# Editing an antibody Fv against a MazG-like protein

The target is an NTP pyrophosphohydrolase MazG-like domain-containing protein from Pasteurellaceae.

Target sequence: MQQLIKNIEQWAENRNLINGSTPQKQMLKLMEEFGELCGGIARNNPEMIKDAIGDCFVVLVILRKQCKLDEELVYDIHCDNFQDYITSVISSLAQINESLGWDNITVECEISAVVGWLDYIAEYYNLNFQDCIAHAYDQIKDRKGKMIDGVFVKEEDL

Starting Fv, with heavy (HC) and light (LC) chains each numbered sequentially: VH: QVHLQQSGAELMKPGASVKISCKATGYTFTDYHIEWVKQRPGHGLEWLGEIVVETGRTHYNEKFKGKATFTTDTSSNTAYMQLSSLTSEDSAVYYCSRLDLSQREDYWGQGTSVTVSS VL: DIVMTQATPSIPVTPGESVSISCRSNKSANPGGIFELLYWFLQRPGQSPRLLIFRASERISGVPDRFSGSGSGTAFTLRISRVEAADVGIYFCLQYDYGTYTFGAGTKLELK

Predicted starting complex, target first:
């Protein structure tokens, strides 16, 4: 897990995503990827769920780095009911967005809560959380492109 | 080598105002917040609020809203707290602190004693 | 509003004894289900406060292992085994809650 996180951070630094973009832009990306996760769940599509879990995690790692949250990521949560994911993640996303720029204690806590839900959702669908992340990193590690107006644009979309 | 150096003790009359300084050295001042904390003998510690140095935004404990005012001067790396309409309840030691509990770090000034006498 | 209670304002102790300091809150310190946002500080005589225990149970670098924090939710304990003269001071708990810091009133540890 820690090596995957370091690889994602290095990938993001090499593309100037840490200092060349903003937490607010990453938050928009996170909303997009969470929407795709919800889409996968609504369709009961394990491949969509796997892809979206990994993509959400990548965005969260980048967001943590932009906020200079250097502590080890902790994400063990106690979840009693899978159906609570929508309310719990939405609540955490709203609180992250409200706290950006001034309350890094809350940002760290709520990001960790979202990661914990991603792990739980993976388990619920018989997916391995690290495999979801490794899959997402494998898809981006050799990706070419450049920053345009604070957004990473893939070479094929230029 | 992070240091927060506070101004000296203040002896004040009721109804006056006082301004306490907190000079930061050993780090990039605009990268961190400054917290203000009050300590009265027998009453423990009370958080007064914070200032986000980069933006100048403040967040006050509701109990002290209107009593305390936070400012900064980034050219001198100094944070300020002004206490207004002083009463005997404002007699305390006041600390500035860089509390970054997201990073397990805390740095405190030496404290400034404010005494309000009749 | 959060109310932090340290019920015991002072504890006299003989060097080498163990002591427990309690802290209670009217609101859970674990709002996201991940972290206990509860911290312990020590203020030695004539000094400023310093962080001792991070997130209920994690010692800050340089803190001896005879200090241990425990608890969850609304009830927390700092245990000091084999108390030494250097442990004298006032122990404060602090709860962080969405941008606000709330300290307890403190528990003074004194040698007999």
């Amino acid at each position: 897990m820690q090596q995957l996180i370091k690889n994602i951070e290095q990938w993001a630094e090499n593309r100037n995503l840490i200092n060349g973009s903003t937490p607010q832009k990453q938050m928009l990306k996170l909303m997009e990827e969470f929407g795709e996760l919800c889409g996968g769940i609504a369709r009961n599509n394990p491949e969509m769920i796997k892809d979206a879990i990994g993509d959400c995690f990548v965005v969260l790692v980048i967001l943590r780095k932009q906020c200079k949250l250097d502590e080890e990521l902790v994400y063990d949560i106690h979840c009693d009911n899978f159906q609570d994911y929508i309310t719990s993640v939405i609540s955490s996303l709203a609180q992250i967005n409200e706290s950006l720029g001034w309350d890094n204690i809350t940002v760290e806590c709520e990001i960790s809560a979202v990661v914990g839900w991603l792990d739980y959702i993976a388990e619920y669908y018989n997916l391995n959380f690290q495999d979801c992340i490794a899959h997402a990193y494998d898809q981006i590690k050799d990706r070419k492109g450049k920053m345009i107006d604070g957004v990473f644009v893939k070479e094929e979309d230029l | 080598q992070v240091h927060l150096q506070q101004s000296g003790a203040e002896l004040m009359k009721p109804g006056a105002s006082v301004k306490i300084s907190c000079k930061a050295t050993g780090y990039t001042f605009t990268d961190y917040h400054i917290e203000w904390v009050k300590q009265r003998p027998g009453h423990g510690l009370e958080w007064l609020g914070e200032i986000v140095v980069e933006t100048g935004r403040t967040h006050y404990n509701e109990k002290f809203k209107g009593k305390a005012t936070f400012t900064t001067d980034t050219s001198s790396n100094t944070a300020y707290m002004q206490l207004s309409s002083l009463t005997s309840e404002d007699s305390a030691v006041y600390y500035c602190s860089r509390l970054d509990l997201s990073q397990r770090e805390d740095y405190w000034g030496q404290g400034t004693s404010v005494t309000v006498s009749s | 509003d959060i109310v932090m209670t340290q019920a015991t304002p002072s504890i006299p102790v003989t060097p080498g004894e163990s002591v427990s300091i309690s802290c209670r809150s009217n609101k859970s310190a674990n709002p996201g289900g991940i972290f206990e946002l509860l911290y312990w500080f020590l203020q030695r005589p004539g000094q400023s406060p310093r962080l001792l225990i991070f997130r209920a149970s994690e010692r800050i670098s340089g803190v001896p292992d005879r200090f241990s924090g425990s608890g969850s939710g609304t009830a927390f304990t700092l245990r000091i085994s084999r108390v030494e003269a250097a442990d004298v001071g006032i122990y404060f708990c602090l709860q962080y809650d969405y941008g606000t810091y709330t300290f307890g009133a403190g528990t003074k540890l004194e040698l007999k």

None of these binders has been made or assayed; all structures and binding effects are predictions.

## Round 1: HC R104S

HC R104, in CDR-H3, lies against target E71 and forms a salt bridge with it. The predicted consequence of R104S is weakened binding, so the starting design remains the incumbent. Serine only grazes E71, and probably lacks both the reach and the charge to hold this acid.

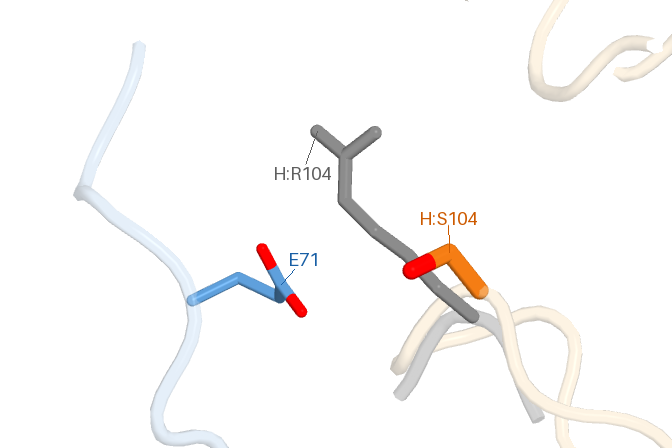
HC R104S beside target E71, with the old side chain gray, the new one orange and the target blue. Only one of the repeated predictions is pictured each time, with dashes for its possible hydrogen bonds; a bond that most other predictions lack is treated as absent in the text.

## Round 2: HC S102T and HC Q103R

In CDR-H3, HC S102 rests on target N104 and I105, while HC Q103 hydrogen-bonds to the backbone of target K68. For this variant, predicted affinity rises, and it becomes the incumbent.

Threonine keeps serine's contacts and also reaches target L69. Arginine keeps the backbone bond and adds a salt bridge to target D70. At target W102, HC H59 gains contact and HC H33 loses its hydrogen bond. The extra methyl and the new charge pair could both help, but their effects are not separated.

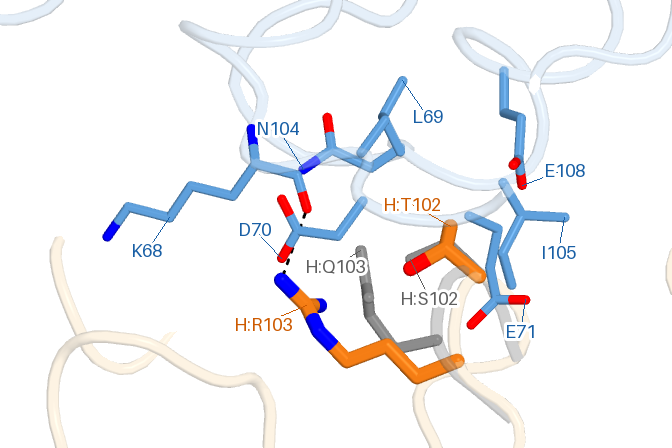
HC S102T and Q103R with target K68, L69, D70, N104 and I105.

## Round 3: LC L37T

LC L37, in CDR-L1, only brushes target I105 in the incumbent. The L37T variant is predicted to be the weaker binder and is dropped.

Threonine makes marginal contact with target C109. LC I34 and F35 lose their contacts with target V74 and E108, respectively, although LC P31, G32 and Y96 gain others. A shorter, more polar side chain may support the loop less well.

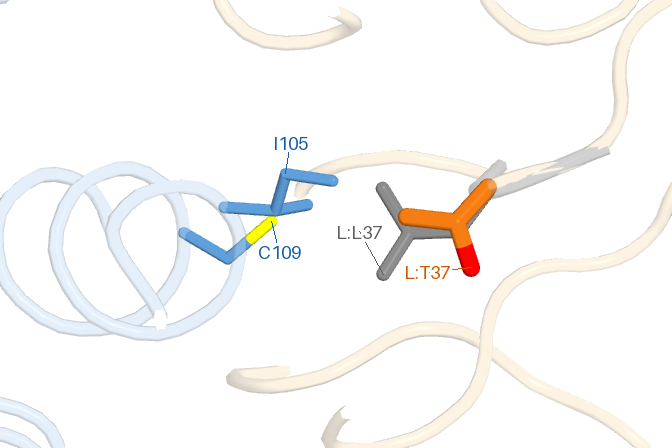
LC L37T with target I105 and C109.

## Round 4: HC R104K, LC R55Q and LC Y98F

HC R104 pairs with target E71, and LC R55 in CDR-L2 with target E108. LC Y98 in CDR-L3 lies against target Q95 and T106 and hydrogen-bonds to target E110. The computed consequence is greatly weakened binding, and the incumbent stays.

Lysine keeps the E71 salt bridge but not the packing, glutamine has no lasting contact, and phenylalanine keeps its packing but lacks the hydroxyl for E110. Losing the E108 salt bridge is a plausible cause, though no edit is isolated.

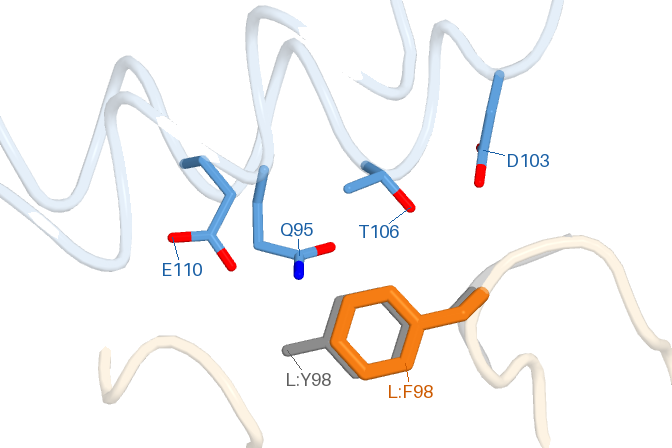
LC Y98F with target Q95, D103, T106 and E110.

## Round 5: LC G99K

LC G99, in CDR-L3, hydrogen-bonds through its backbone to target D103. For the G99K variant, modelled affinity falls, so glycine stays.

Lysine leans on target W102 and D103, but the backbone bond disappears and LC I34, Y96 and Y98 each lose some packing. Glycine may permit a loop shape or close approach that a long side chain disturbs.

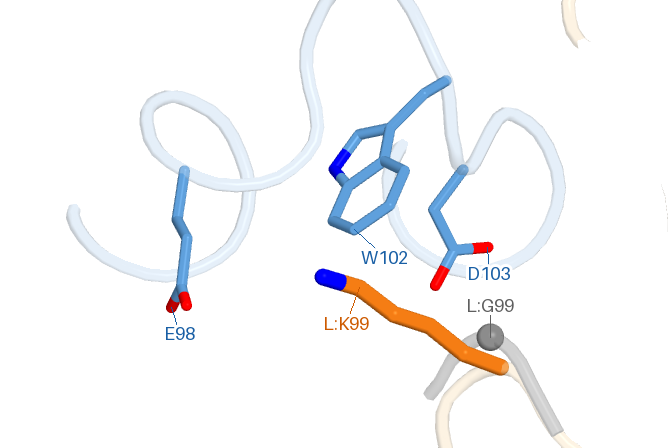
LC G99K with target E98, W102 and D103.

## Round 6: HC R57E, HC R103I and LC Y96R

HC R57, in CDR-H2, rests on target W102, and HC R103 engages target K68 and D70. LC Y96, in CDR-L3, touches target D103 and I105 and hydrogen-bonds to the former. Built from the incumbent, this variant is the weaker predicted binder and is set aside.

The new arginine forms a salt bridge with D103 and still meets I105. However, glutamate scarcely reaches W102, isoleucine has no stable contact, and HC D31 loses its salt bridge to K68. These losses probably outweigh the new charge pair.

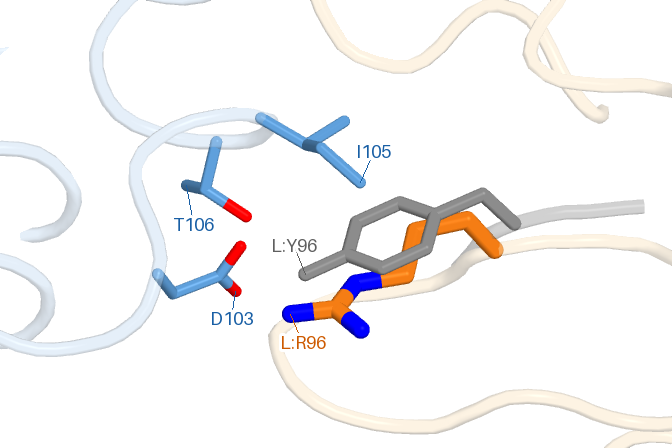
LC Y96R with target D103, I105 and T106.

## Round 7: HC R57Q

HC R57 lies against target W102. The predicted consequence of R57Q is preserved binding, and the incumbent is unchanged. Glutamine only skims the tryptophan, which suggests that arginine's contact there contributes little.

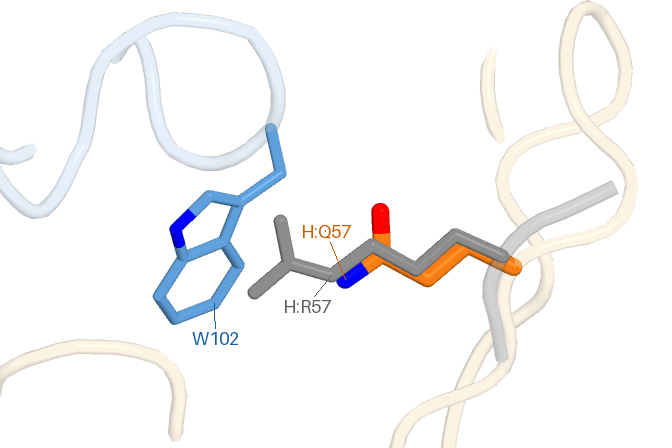
HC R57Q with target W102.

## Round 8: HC L101E

HC L101, in CDR-H3, sits against target I105. For the L101E variant, computed affinity falls sharply, and the edit is discarded.

Glutamate still meets I105, but HC D31, H33 and T102 lose contacts with target K68, W102 and L69, respectively. A carboxylate is costly to strip of water, and placing one against a nonpolar side chain probably unsettles the surrounding interface.

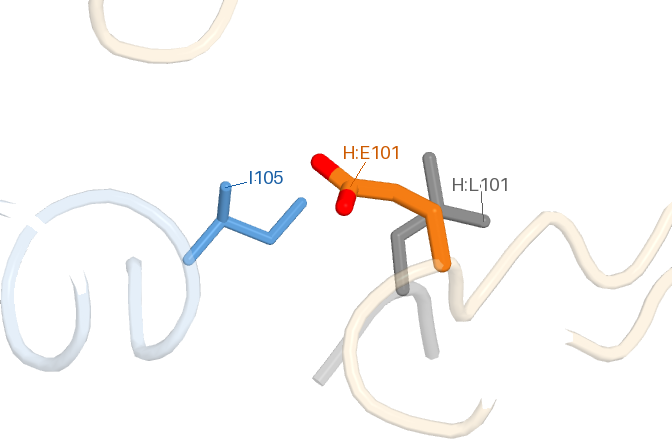
HC L101E with target I105.

## Round 9: LC Y98R

LC Y98 touches target Q95 and T106 and hydrogen-bonds to target E110. The Y98R variant is predicted to be neither stronger nor weaker than the incumbent, which stays.

Arginine lies along Q95 and hydrogen-bonds to it, giving up T106 and E110. Either the new bond compensates or the lost contacts matter little.

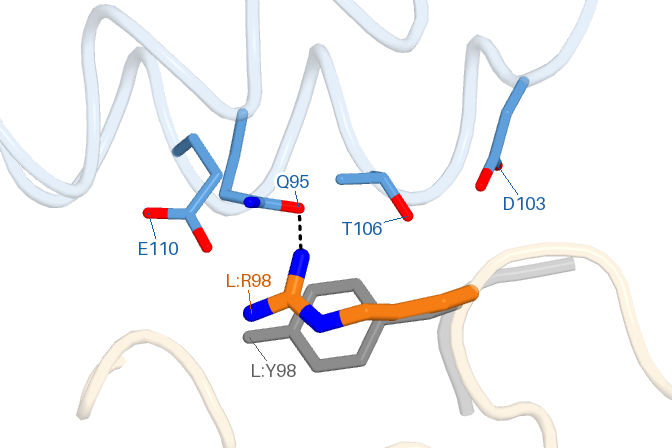
LC Y98R with target Q95, D103, T106 and E110.

## Round 10: LC G32H

LC G32, in CDR-L1, makes only glancing contact with target A113. The modelled consequence of G32H is strengthened binding, and this variant becomes the incumbent.

Histidine settles against target E110 and A113 and hydrogen-bonds to E110. It appears to fill unused space along this helix while giving the carboxylate a partner.

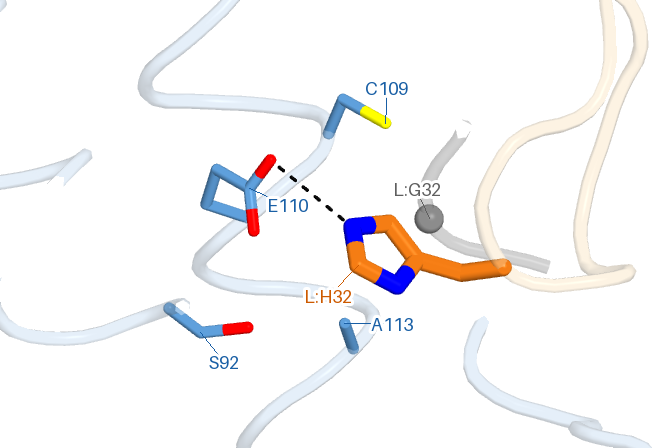
LC G32H with target S92, C109, E110 and A113.

## Round 11: HC H59I

HC H59, in CDR-H2, rests against target W102. For the H59I variant, expected affinity falls, so histidine stays. Isoleucine also touches W102, so the contacts do not explain the drop. A flat ring may suit the indole better than a branched chain does.

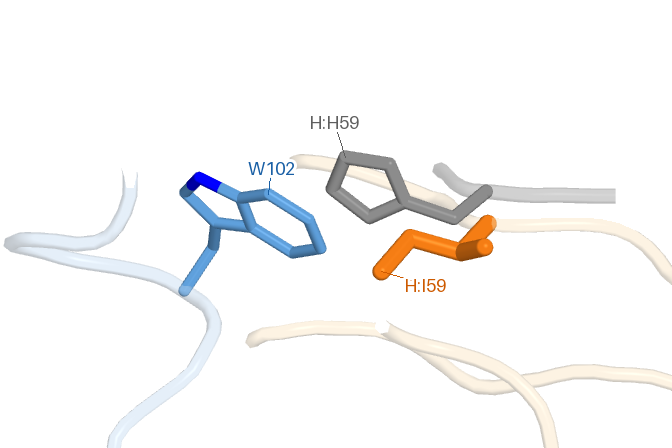
HC H59I with target W102.

## Round 12: LC P31R, LC S57T and LC Y96H

LC P31 in CDR-L1 grazes target C109, and LC S57 in CDR-L2 has no persistent target contact. LC Y96 hydrogen-bonds to target D103 and lies against it and target I105. This variant is the stronger predicted binder and replaces the incumbent.

Arginine covers C109, hydrogen-bonds to target T106 and forms a salt bridge with target E110. Histidine retains the D103 bond and I105 contact, while threonine remains unengaged. LC L37 now packs against I105 and C109, and LC I34 trades target S112 and A113 for D76. Arginine's new interactions are a plausible source of the gain, but credit cannot be divided among the edits.

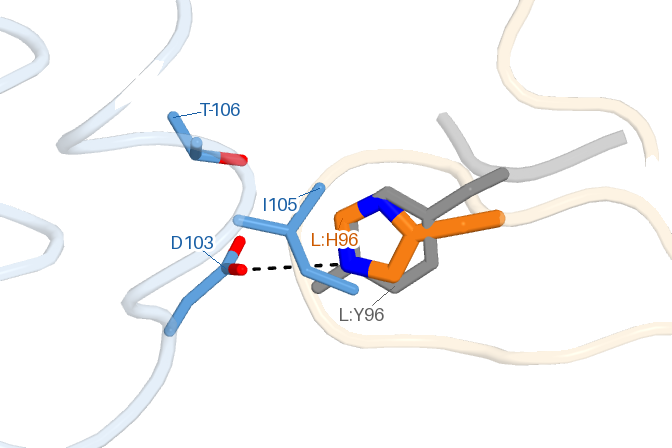
LC Y96H with target D103, I105 and T106.

## Round 13: LC L37S and LC R55G

LC L37 contacts target I105 and C109, and LC R55 forms a salt bridge with target E108. The predicted consequence of these edits is weakened binding, and neither is kept.

Serine hardly reaches I105, glycine loses E108, and the bridge from HC D31 to target K68 breaks. Hydrogen bonds regained by HC H33 and LC Y98 apparently do not compensate. Together with rounds 3 and 4, this suggests a preference for nonpolar bulk at LC 37 and positive charge at LC 55.

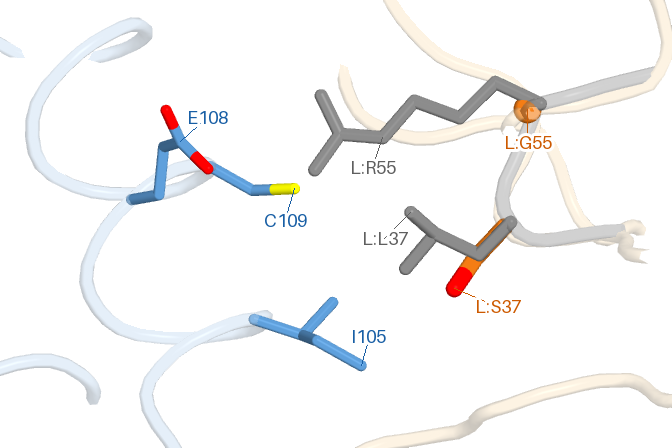
LC L37S and R55G with target I105, E108 and C109.

## Round 14: HC L101M

In the incumbent, HC L101 now only brushes target I105. For the L101M variant, predicted affinity stays level, and leucine is retained. Methionine contacts I105 more fully, without evident benefit. Compared with glutamate in round 8, it suggests that nonpolar character matters more here than exact shape.

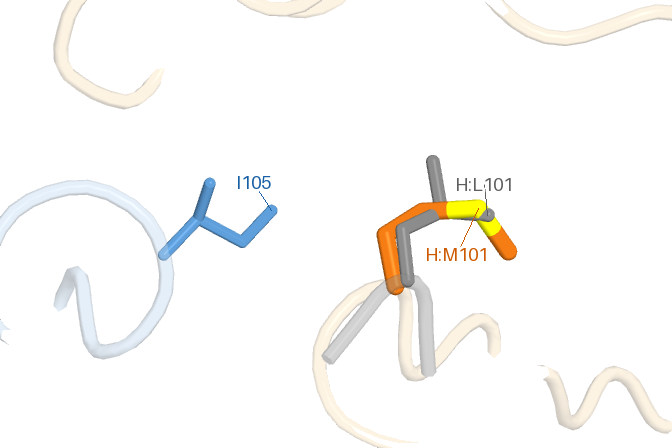
HC L101M with target I105.

## Round 15: HC R103K and LC Y98H

HC R103 lies against target K68, bonds to its backbone and pairs with target D70. LC Y98 rests on target Q95 and T106. The variant is computed to bind neither more nor less strongly, so the incumbent stays.

Lysine keeps only the backbone bond, histidine hydrogen-bonds to Q95, and LC R31 loses its bond to T106. The lost contacts may be minor, or the edits may offset each other.

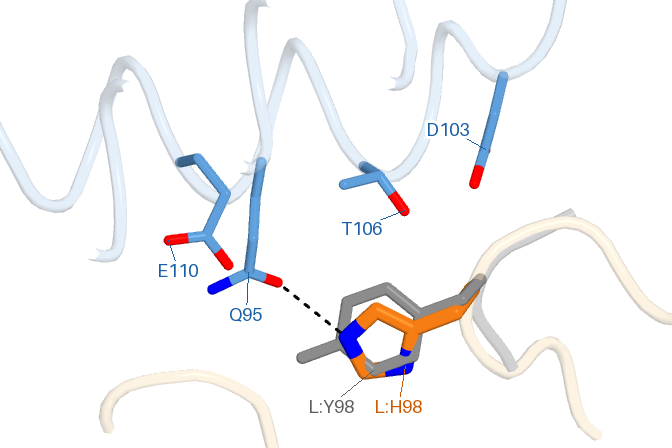
LC Y98H with target Q95, D103, T106 and E110.

## Final design: HC S102T and Q103R; LC P31R, G32H, S57T and Y96H

The round 12 variant is the best overall. It is predicted to bind far better than the starting design, and its interface is modelled with confidence.

Final sequence: VH: QVHLQQSGAELMKPGASVKISCKATGYTFTDYHIEWVKQRPGHGLEWLGEIVVETGRTHYNEKFKGKATFTTDTSSNTAYMQLSSLTSEDSAVYYCSRLDLTRREDYWGQGTSVTVSS VL: DIVMTQATPSIPVTPGESVSISCRSNKSANRHGIFELLYWFLQRPGQSPRLLIFRATERISGVPDRFSGSGSGTAFTLRISRVEAADVGIYFCLQHDYGTYTFGAGTKLELK

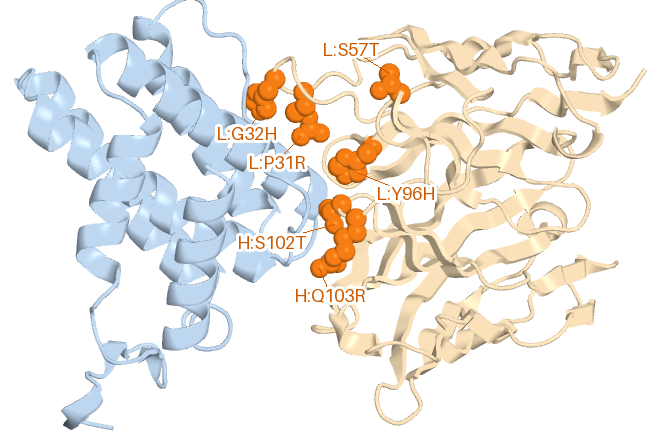
The final complex, with the target pale blue, the binder pale orange and side chains that differ from the start as orange spheres.

## What this target wants from a binder

The predictions favor positive charges and hydrogen-bond donors facing the target's acids: HC R103 at D70, HC R104 at E71, LC R55 at E108, LC H96 at D103, and LC R31 and H32 at E110. Single edits support HC R104 and LC H32, while the others rest on combined edits.

Near target I105 and C109, the predictions favor nonpolar side chains, with leucine at LC 37 and leucine or methionine at HC 101. HC T102 adds packing nearby. Histidine is preferred to isoleucine at HC 59, beside target W102, and glycine to lysine at LC 99, whose backbone meets target D103. HC 57 tolerates glutamine, and LC 98 tolerates arginine.

The changes to avoid are shrinking LC 37 to a polar residue, crowding LC 99, removing the positive charges opposite target E71 and probably E108, and especially placing an acid at HC 101.